Target, a DUF2017 domain-containing protein from Opitutae: MREVALPLLDDVLRELSGQDSPDERRYLPPPDDPELRETWIENLREDHHSDLAASRRLVQDPSLGTDEPLSIEPEAAESALRGLTAARLRLRELHLVDMTDSSLEEGDFEFEKLNSREQQGYLAYALAAALQENLVLLLGP

Starting antibody Fv: VH: EVQLVESGGGLVKPGGSLRLSCAASGYTISYYYMHWVRQAPGKGLEWIGYIFSGIGLIHYNEKFKTRFTISVDKAKNSAYLQMNSLRAEDTAVYYCTRIEGPYGHLLYWGQGTLVTVSS VL: DIQMTQSPSSLSASVGDRVTITCRASEDISKYLAWYQQKPGKVPKLLIYDASNLQTGVPSRFSGTGSGTDYTLTISSLQPEDVATYFCQQDKSVDITFGQGTKLEIK

Computed backbone of the complex, before any changes:
């Protein structure tokens, strides 16, 4: 299962990386000053790309397919968590639109009755969630 | 570079059988849904079914599921369409095609292989 | 199955014309719709996915719109190389289906 879900998740992260703008409405309102607003937008784009790059490095790490321990710096782990959150949100918007949050979190559905988009979306979504759990455990209390 | 190459088409009599092959290169076939689609001469596209061999999922258009079987040989990185009890209306170009990422659109297409069912 | 009905079945238009082709689904497909171009003697080529996203390498004169059951492919300025049959395809249901096709000719 993980082996087939990794390429799917990497494809989502790659698509998000190709998009120029994060959803600005998820952040605080932009400053009224045009120069501050320009700087604010540039910072959002840089953070967005940095987070997605961190998530892609994680997904592409060869150790995920092995018993070897994953080594990741705490700041990179936090950045990857945010990138994986963006991927999970994108998957819900595109592929899992008819599924409720509770059904996705609890697995309360018949996988084989989903359409192929939902099946693939769920596999990528579930892997992203599992990677986030592992990163949270690595970061500790 | 992703490539799909169909083979095994030809002339067959009604009631006969034929196995089509789809050789995939540039990716691992078990990681993506792979579809069979056909097109009768001068007609539109008709979906036959898909296989996602990485988790053992196969799904058929009901029209074909009693006569057609989709399979994968992972060692050869190839898919197959076994067609039995062929009829004249099965005359078509048969394509293997692959989705892009977690989507349902068909980005990569082979060149197609012609199957002619005729006395 | 979700039935996909294209209109018109064929059309002729002049170079430079704005061309629209419609696709109607028998039920809501949540923008899970792709458009394909098939030039004579060639294999189908993806143009648009998820109703409105232009595939890489496709000319910007192609665009898609729609929601629910009604979808439109637009060619803003028809070119000679756009002679082809155009197909829509849904992936909302477990079984995917194609529209019957729209044949576009220059005249």
């Amino acid at each position: 299962m993980r082996e087939v879900a990794l390429p799917l998740l990497d494809d989502v992260l790659r698509e998000l990386s190709g998009q120029d703008s994060p959803d600005e409405r998820r952040y605080l309102p932009p400053p009224d000053d045009p120069e501050l607003r320009e700087t604010w937008i540039e910072n959002l784009r840089e953070d967005h790309h940095s987070d997605l790059a961190a998530s892609r490095r994680l997904v592409q790490d060869p150790s995920l397919g092995t018993d070897e321990p994953l080594s990741i710096e705490p700041e990179a782990a936090e950045s990857a968590l945010r990138g994986l959150t963006a991927a999970r949100l994108r998957l819900r918007e595109l592929h899992l639109v008819d599924m409720t949050d509770s059904s996705l979190e609890e697995g309360d559905f018949e996988f084989e009755k989903l359409n192929s988009r939902e099946q693939q979306g769920y596999l990528a979504y579930a892997l992203a969630a599992a990677l986030q759990e592992n990163l949270v455990l690595l970061l500790g209390p | 570079e992703v490539q799909l190459v169909e083979s095994g088409g030809g002339l067959v009599k009604p009631g006969g059988s034929l196995r089509l092959s789809c050789a995939a290169s540039g990716y691992t076939i078990s990681y993506y849904y792979m579809h069979w689609v056909r097109q009768a001469p001068g007609k539109g596209l008709e979906w036959i079914g898909y296989i996602f061999s990485g988790i053992g999922l196969i799904h058929y258009n009901e029209k074909f599921k009693t006569r057609f079987t989709i399979s994968v040989d992972k060692a050869k990185n190839s898919a197959y369409l076994q067609m039995n009890s062929l009829r004249a209306e099965d005359t078509a170009v048969y394509y293997c095609t692959r989705i892009e990422g977690p989507y349902g659109h068909l980005l990569y297409w082979g060149q197609g292989t012609l199957v002619t069912v005729s006395s | 199955d979700i039935q996909m009905t294209q209109s018109p079945s064929s059309l002729s238009a002049s170079v430079g014309d704005r061309v629209t082709i419609t696709c109607r689904a028998s039920e809501d497909i949540s923008k899970y719709l792709a458009w394909y171009q098939q030039k004579p003697g060639k294999v189908p080529k993806l143009l648009i996915y998820d109703a409105s996203n232009l595939q890489t390498g496709v000319p910007s004169r192609f665009s898609g719109t729609g929601s629910g059951t009604d979808y439109t492919l637009t060619i803003s300025s028809l070119q000679p190389e756009d002679v082809a049959t155009y197909f829509c395809q849904q992936d909302k249901s477990v079984d995917i289906t194609f529209g019957q096709g729209t044949k576009l000719e220059i005249k």

Numbering is sequential along each chain; antibody residues are marked VH or VL, and all others belong to the target. The site was largely helical. VH covered hydrophobic Val4, Pro7, Val12, Phe111 and Leu123 and formed hydrogen bonds with Glu15, His95, Gln119 and Gln120, while VL formed salt bridges with Arg117 and Asp98. All structures and binding changes here were computed, and none was checked by experiment.

## Step 1: VH 102

VH Pro102Phe ranked higher than the start and became the current lead. In CDR-H3, proline had touched Val12 and His95. Phenylalanine kept both, along with a backbone hydrogen bond to His95, and also reached Asp11, Glu15 and Leu94. The larger ring probably filled space that proline had left open.

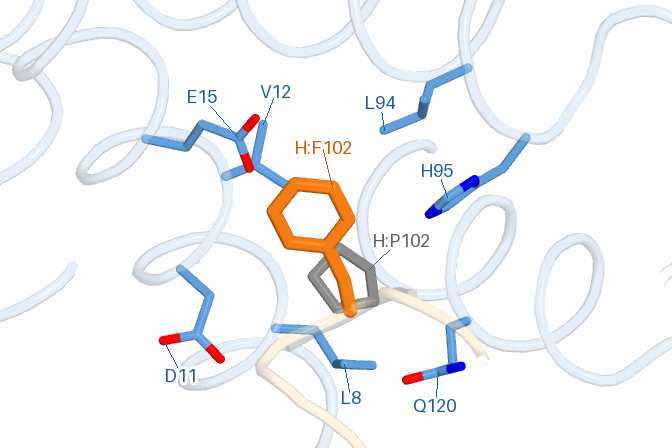
VH Pro102Phe with target Val12, Leu94 and His95, showing the old side chain in gray, the new in orange and the target's residues in blue. Each close-up shows one of several predicted models, with close polar atoms joined by dashes; the text counts only contacts that most of the models share.

## Step 2: VH 33, 52 and 102

The modelled interface deteriorated with VH Tyr33Phe/Phe52Ser/Phe102Pro. Removing the CDR-H1 hydroxyl cost a hydrogen bond to Gln119, serine in CDR-H2 gave up most of the contact with Val4 and Leu123, and proline undid the previous gain. Any of these losses could have contributed.

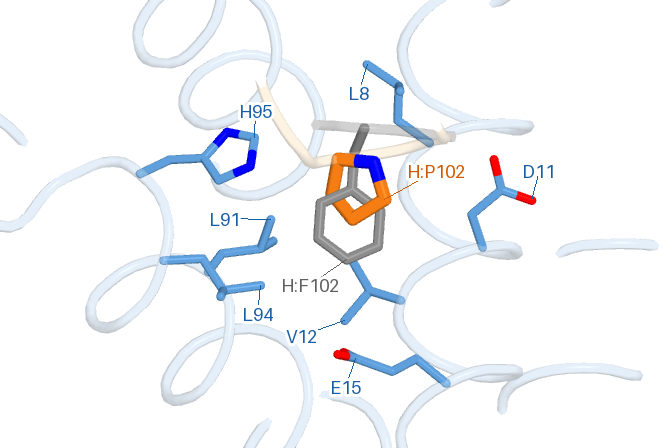
VH Phe102Pro with target Val12, Leu94 and His95.

## Step 3: VH 103

VH Tyr103Phe ranked lower than the current lead. This CDR-H3 ring still met Leu94, but lost Glu15 and a backbone hydrogen bond to Gln120. The hydroxyl's bond to Glu15 may have helped position this version of the loop.

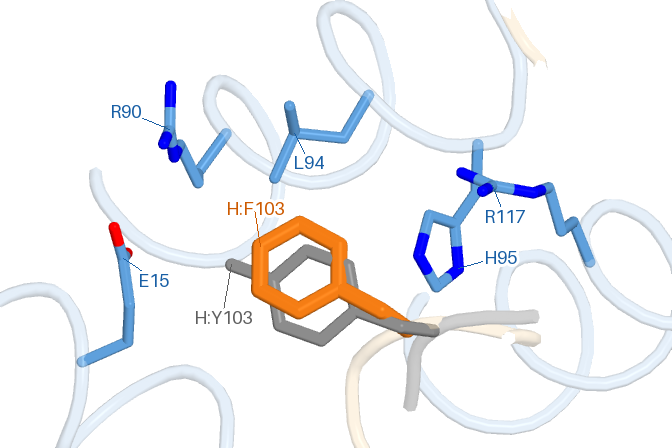
VH Tyr103Phe with target Glu15 and Leu94.

## Step 4: VL 50

With VL Asp50Gly, the design ranked far lower. The CDR-L2 aspartate had formed a salt bridge with Arg117, whereas glycine made no lasting contact, and CDR-H3 shed contacts too. Pairing the arginine's positive charge appeared to matter greatly.

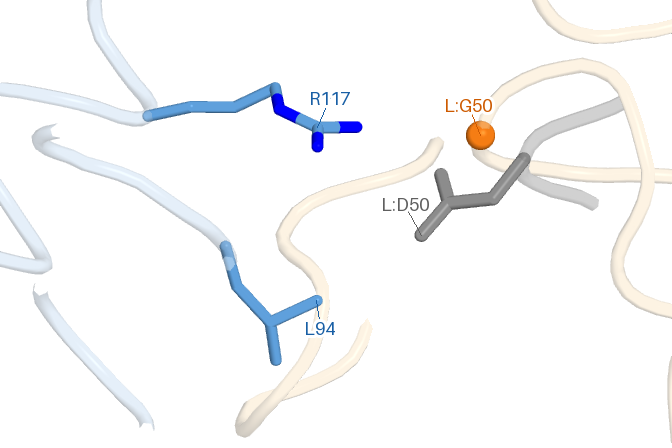
VL Asp50Gly with target Leu94 and Arg117.

## Step 5: VH 31, 55 and 57

VH Tyr31Leu/Ile55Tyr/Leu57His made the modelled interface deteriorate. In CDR-H2, tyrosine added Leu123, and histidine met Glu112 and hydrogen-bonded to Gln119. However, the CDR-H1 leucine only grazed Glu3 and Pro7, where the old ring had rested, and VH Tyr103 lost its bond to Glu15. No single mutation could be blamed.

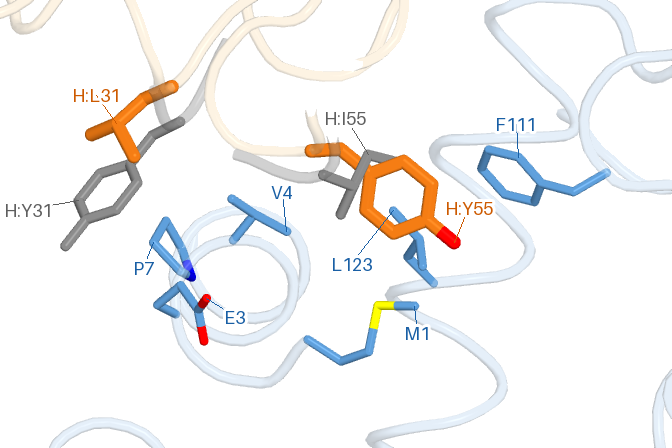
VH Tyr31Leu/Ile55Tyr with target Glu3, Pro7, Phe111 and Leu123.

## Step 6: VL 32

VL Tyr32Glu ranked lower. Glutamate in CDR-L1 gained a salt bridge to Arg117 but lost tyrosine's hydrogen bond to the Leu94 backbone. With VL Asp50 and VL Asp91 already paired to that arginine, another acid perhaps offered less than the ring had.

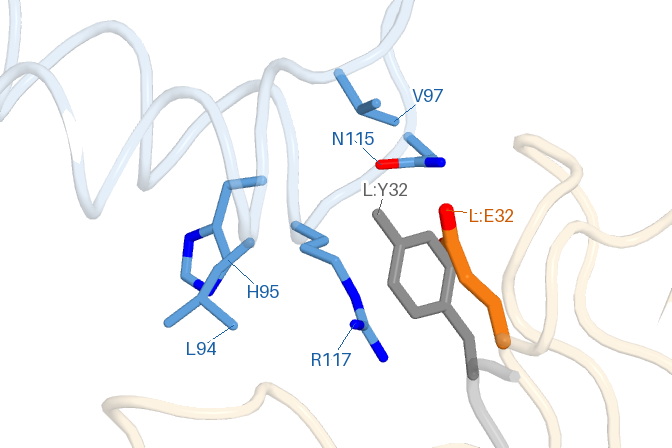
VL Tyr32Glu with target Leu94 and Arg117.

## Step 7: VH 55 and VL 93

The ranking was essentially unchanged by VH Ile55Met/VL Ser93His, so neither was kept. Methionine added Val4 and Leu123 to isoleucine's contacts with Met1 and Phe111, while histidine in CDR-L3, like serine, merely brushed Asn115. Wider hydrophobic contact brought no evident benefit.

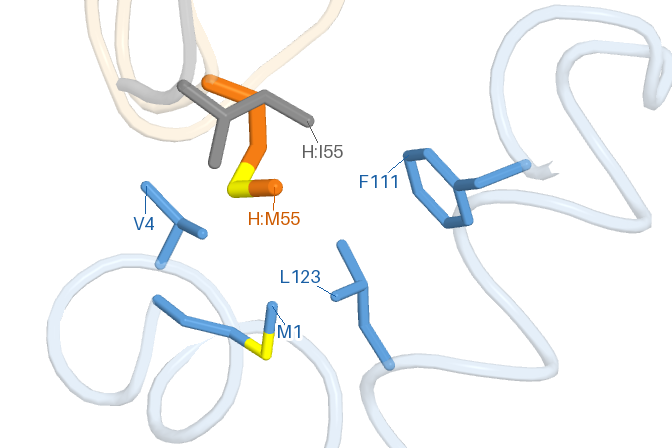
VH Ile55Met with target Met1, Val4, Phe111 and Leu123.

## Step 8: VH 57

VH Leu57Trp ranked about level with the current lead and was left behind. Leucine had skimmed Phe111, Glu112 and Gln119; tryptophan lay against Glu112 alone. That charged loop residue probably offered little to a large hydrophobic ring.

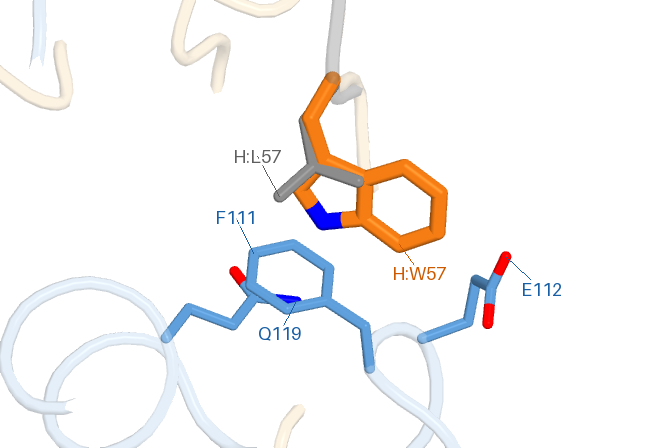
VH Leu57Trp with target Phe111, Glu112 and Gln119.

## Step 9: VH 52 and 54, VL 50

VH Phe52Tyr/VH Gly54Arg/VL Asp50Lys ranked far lower. The complex could not be modelled reliably, leaving the new contacts unknown. Replacing Arg117's acidic partner with a positive lysine was a plausible cause, consistent with step 4, although the VH mutations near Val4 may also have hurt.

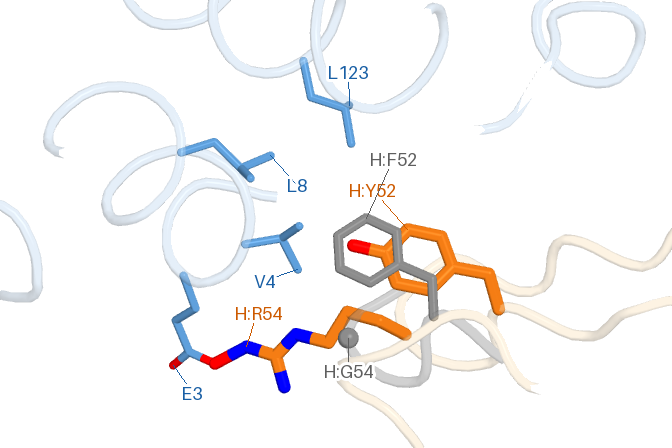
VH Phe52Tyr/Gly54Arg with target Val4 and Leu123.

## Step 10: VH 31 and 52

The modelled interface improved with VH Tyr31Leu/Phe52Trp, and both joined the current lead. Tryptophan retained Val4 and Leu123 and extended to Leu8, Gln119 and Gln120, while leucine kept Glu3 and exchanged Pro7 for Val4. VH Tyr50 gained a hydrogen bond to Gln119, and CDR-H3 lost those to Glu15 and His95, evidently dispensable here. The broader ring seemed the likelier source of improvement, but neither mutation was tested alone.

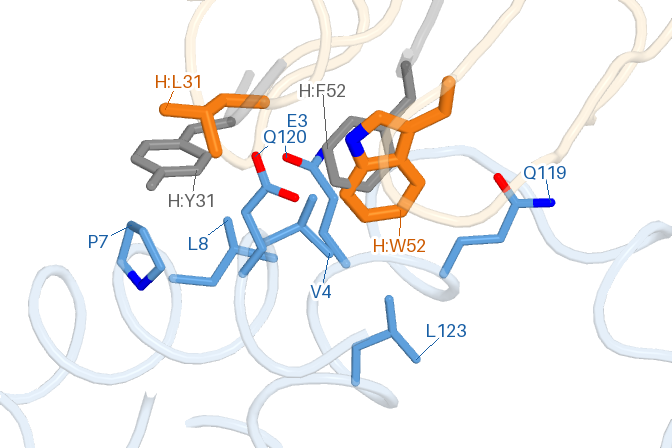
VH Tyr31Leu/Phe52Trp with target Val4, Leu8, Gln120 and Leu123.

## Step 11: VH 104

VH Gly104Glu ranked lower than the new lead. Glycine in CDR-H3 had scarcely met Ser116 and Arg117, whereas glutamate hydrogen-bonded to the serine and to the arginine's backbone. The cost of burying a charge, plus contacts lost elsewhere with Gln119 and Lys113, may have outweighed those bonds.

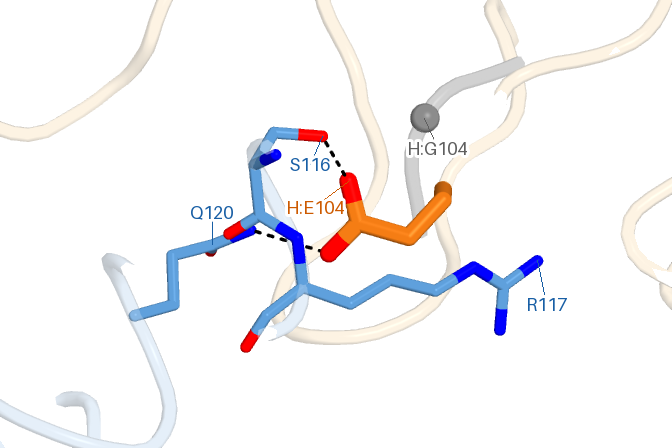
VH Gly104Glu with target Ser116 and Arg117.

## Step 12: VH 50

VH Tyr50Phe made no appreciable difference to the ranking and was not carried forward. Without its hydroxyl, this CDR-H2 residue lost its hydrogen bond to Gln119. That bond apparently added little, perhaps because VH Tyr33 also engaged the glutamine.

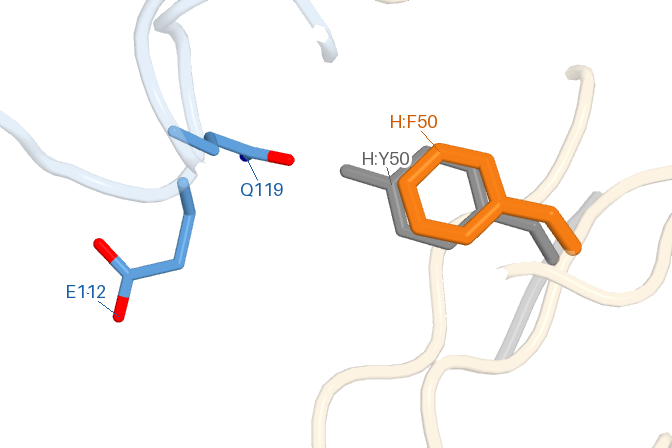
VH Tyr50Phe with target Glu112 and Gln119.

## Step 13: VH 33 and 102

After VH Tyr33Leu/Phe102Tyr, the modelled interface deteriorated. Leucine kept Ser116 and Gln120 but lost Gln119. VH Phe102 had by now settled among Leu8, Val12, Leu91 and Ala124, whereas tyrosine shifted toward Asp11 and Leu94 and hydrogen-bonded to Glu15. Its hydroxyl may have suited that hydrophobic patch poorly, though either mutation could account for the decline.

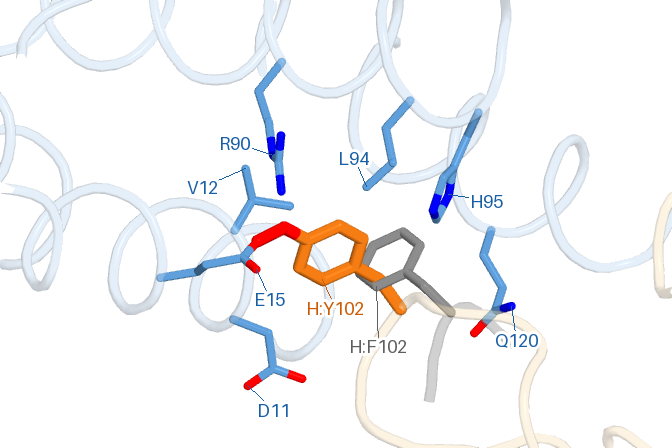
VH Phe102Tyr with target Asp11, Glu15 and Leu94.

## Step 14: VH 33, 102 and 103

VH Tyr33Arg/Phe102Ser/Tyr103Glu ranked far lower. Arginine preserved a hydrogen bond to Gln119, but serine surrendered phenylalanine's extensive packing, and glutamate lost a backbone bond to Ser116. Stripping both rings from CDR-H3 probably left hydrophobic target surface uncovered.

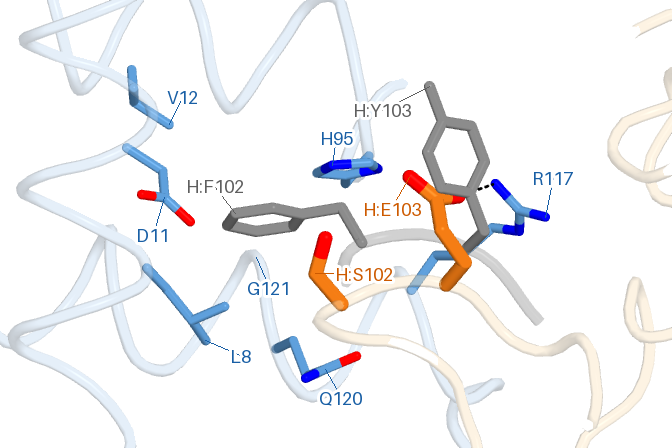
VH Phe102Ser/Tyr103Glu with target Leu8, Val12 and Gln120.

## Step 15: VH 33, VL 32 and 94

The combination VH Tyr33Glu/VL Tyr32Lys/VL Val94Thr ranked lower. Glutamate bonded to Ser116 but lost Gln119 and Gln120, and lysine brought a probably repulsive charge beside Arg117. In CDR-L3, threonine traded valine's contacts with Lys113 and Leu114 for a hydrogen bond to the Lys113 backbone. Their separate costs remained unresolved.

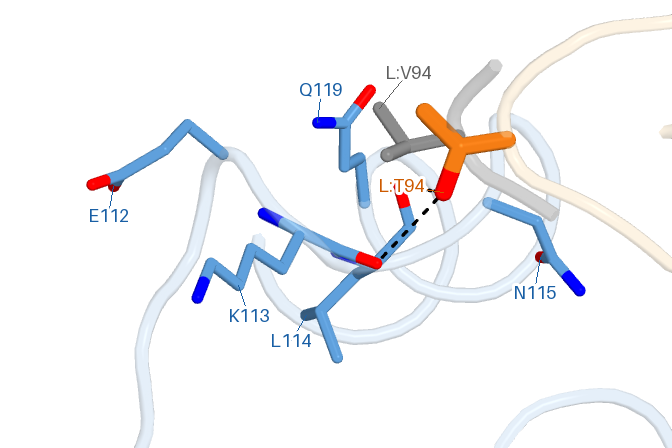
VL Val94Thr with target Lys113 and Leu114.

## Step 16: VH 99 and 101, VL 30

VH Ile99Asp/VH Gly101Phe/VL Ser30Lys ranked higher and became the current lead. In CDR-H3, phenylalanine replaced glycine's backbone bond to Gln120 with packing against Pro7, Leu8 and Asp11, while aspartate, like isoleucine, hardly reached Gln120. In CDR-L1, lysine formed a salt bridge to Asp98 where serine had lacked a steady partner. Both the ring and the charge pair plausibly helped, but neither was isolated.

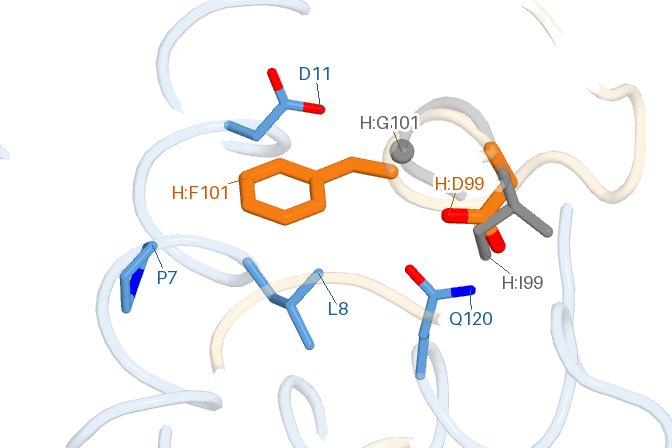
VH Ile99Asp/Gly101Phe with target Pro7, Leu8, Asp11 and Gln120.

## The resulting design

The best design ranked far higher than the start, carrying VH Tyr31Leu/Phe52Trp/Ile99Asp/Gly101Phe/Pro102Phe and VL Ser30Lys.

Its sequence: VH: EVQLVESGGGLVKPGGSLRLSCAASGYTISLYYMHWVRQAPGKGLEWIGYIWSGIGLIHYNEKFKTRFTISVDKAKNSAYLQMNSLRAEDTAVYYCTRDEFFYGHLLYWGQGTLVTVSS VL: DIQMTQSPSSLSASVGDRVTITCRASEDIKKYLAWYQQKPGKVPKLLIYDASNLQTGVPSRFSGTGSGTDYTLTISSLQPEDVATYFCQQDKSVDITFGQGTKLEIK

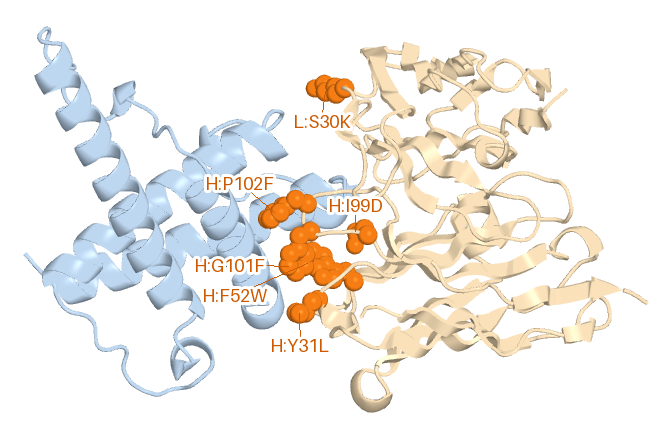
The final complex, with the target pale blue, the antibody pale orange and side chains that differ from the start as orange spheres.

The predictions favored large aromatic side chains over the target's hydrophobic helical surface. The clearest case was VH Phe102, among Leu8, Val12 and Leu91; VH Trp52 near Val4 and Leu123 and VH Phe101 near Pro7 were supported only in combinations. Around this core, they favored complementary charges: VL Asp50 above all, alongside VL Asp91 and the ring of VL Tyr32 at Arg117, with VL Lys30 and VL Lys92 facing Asp98. They also favored keeping tyrosine at VH 103 and, less certainly, at VH 33, whose replacements always came with other mutations.

The changes to avoid, by these predictions, were removing the acid at VL 50, placing positive charge beside Arg117, swapping CDR-H3 rings for small or charged residues, and introducing glutamate at VH 104 or VL 32. Extra contact or bulk at VH 55 and 57 brought no predicted gain.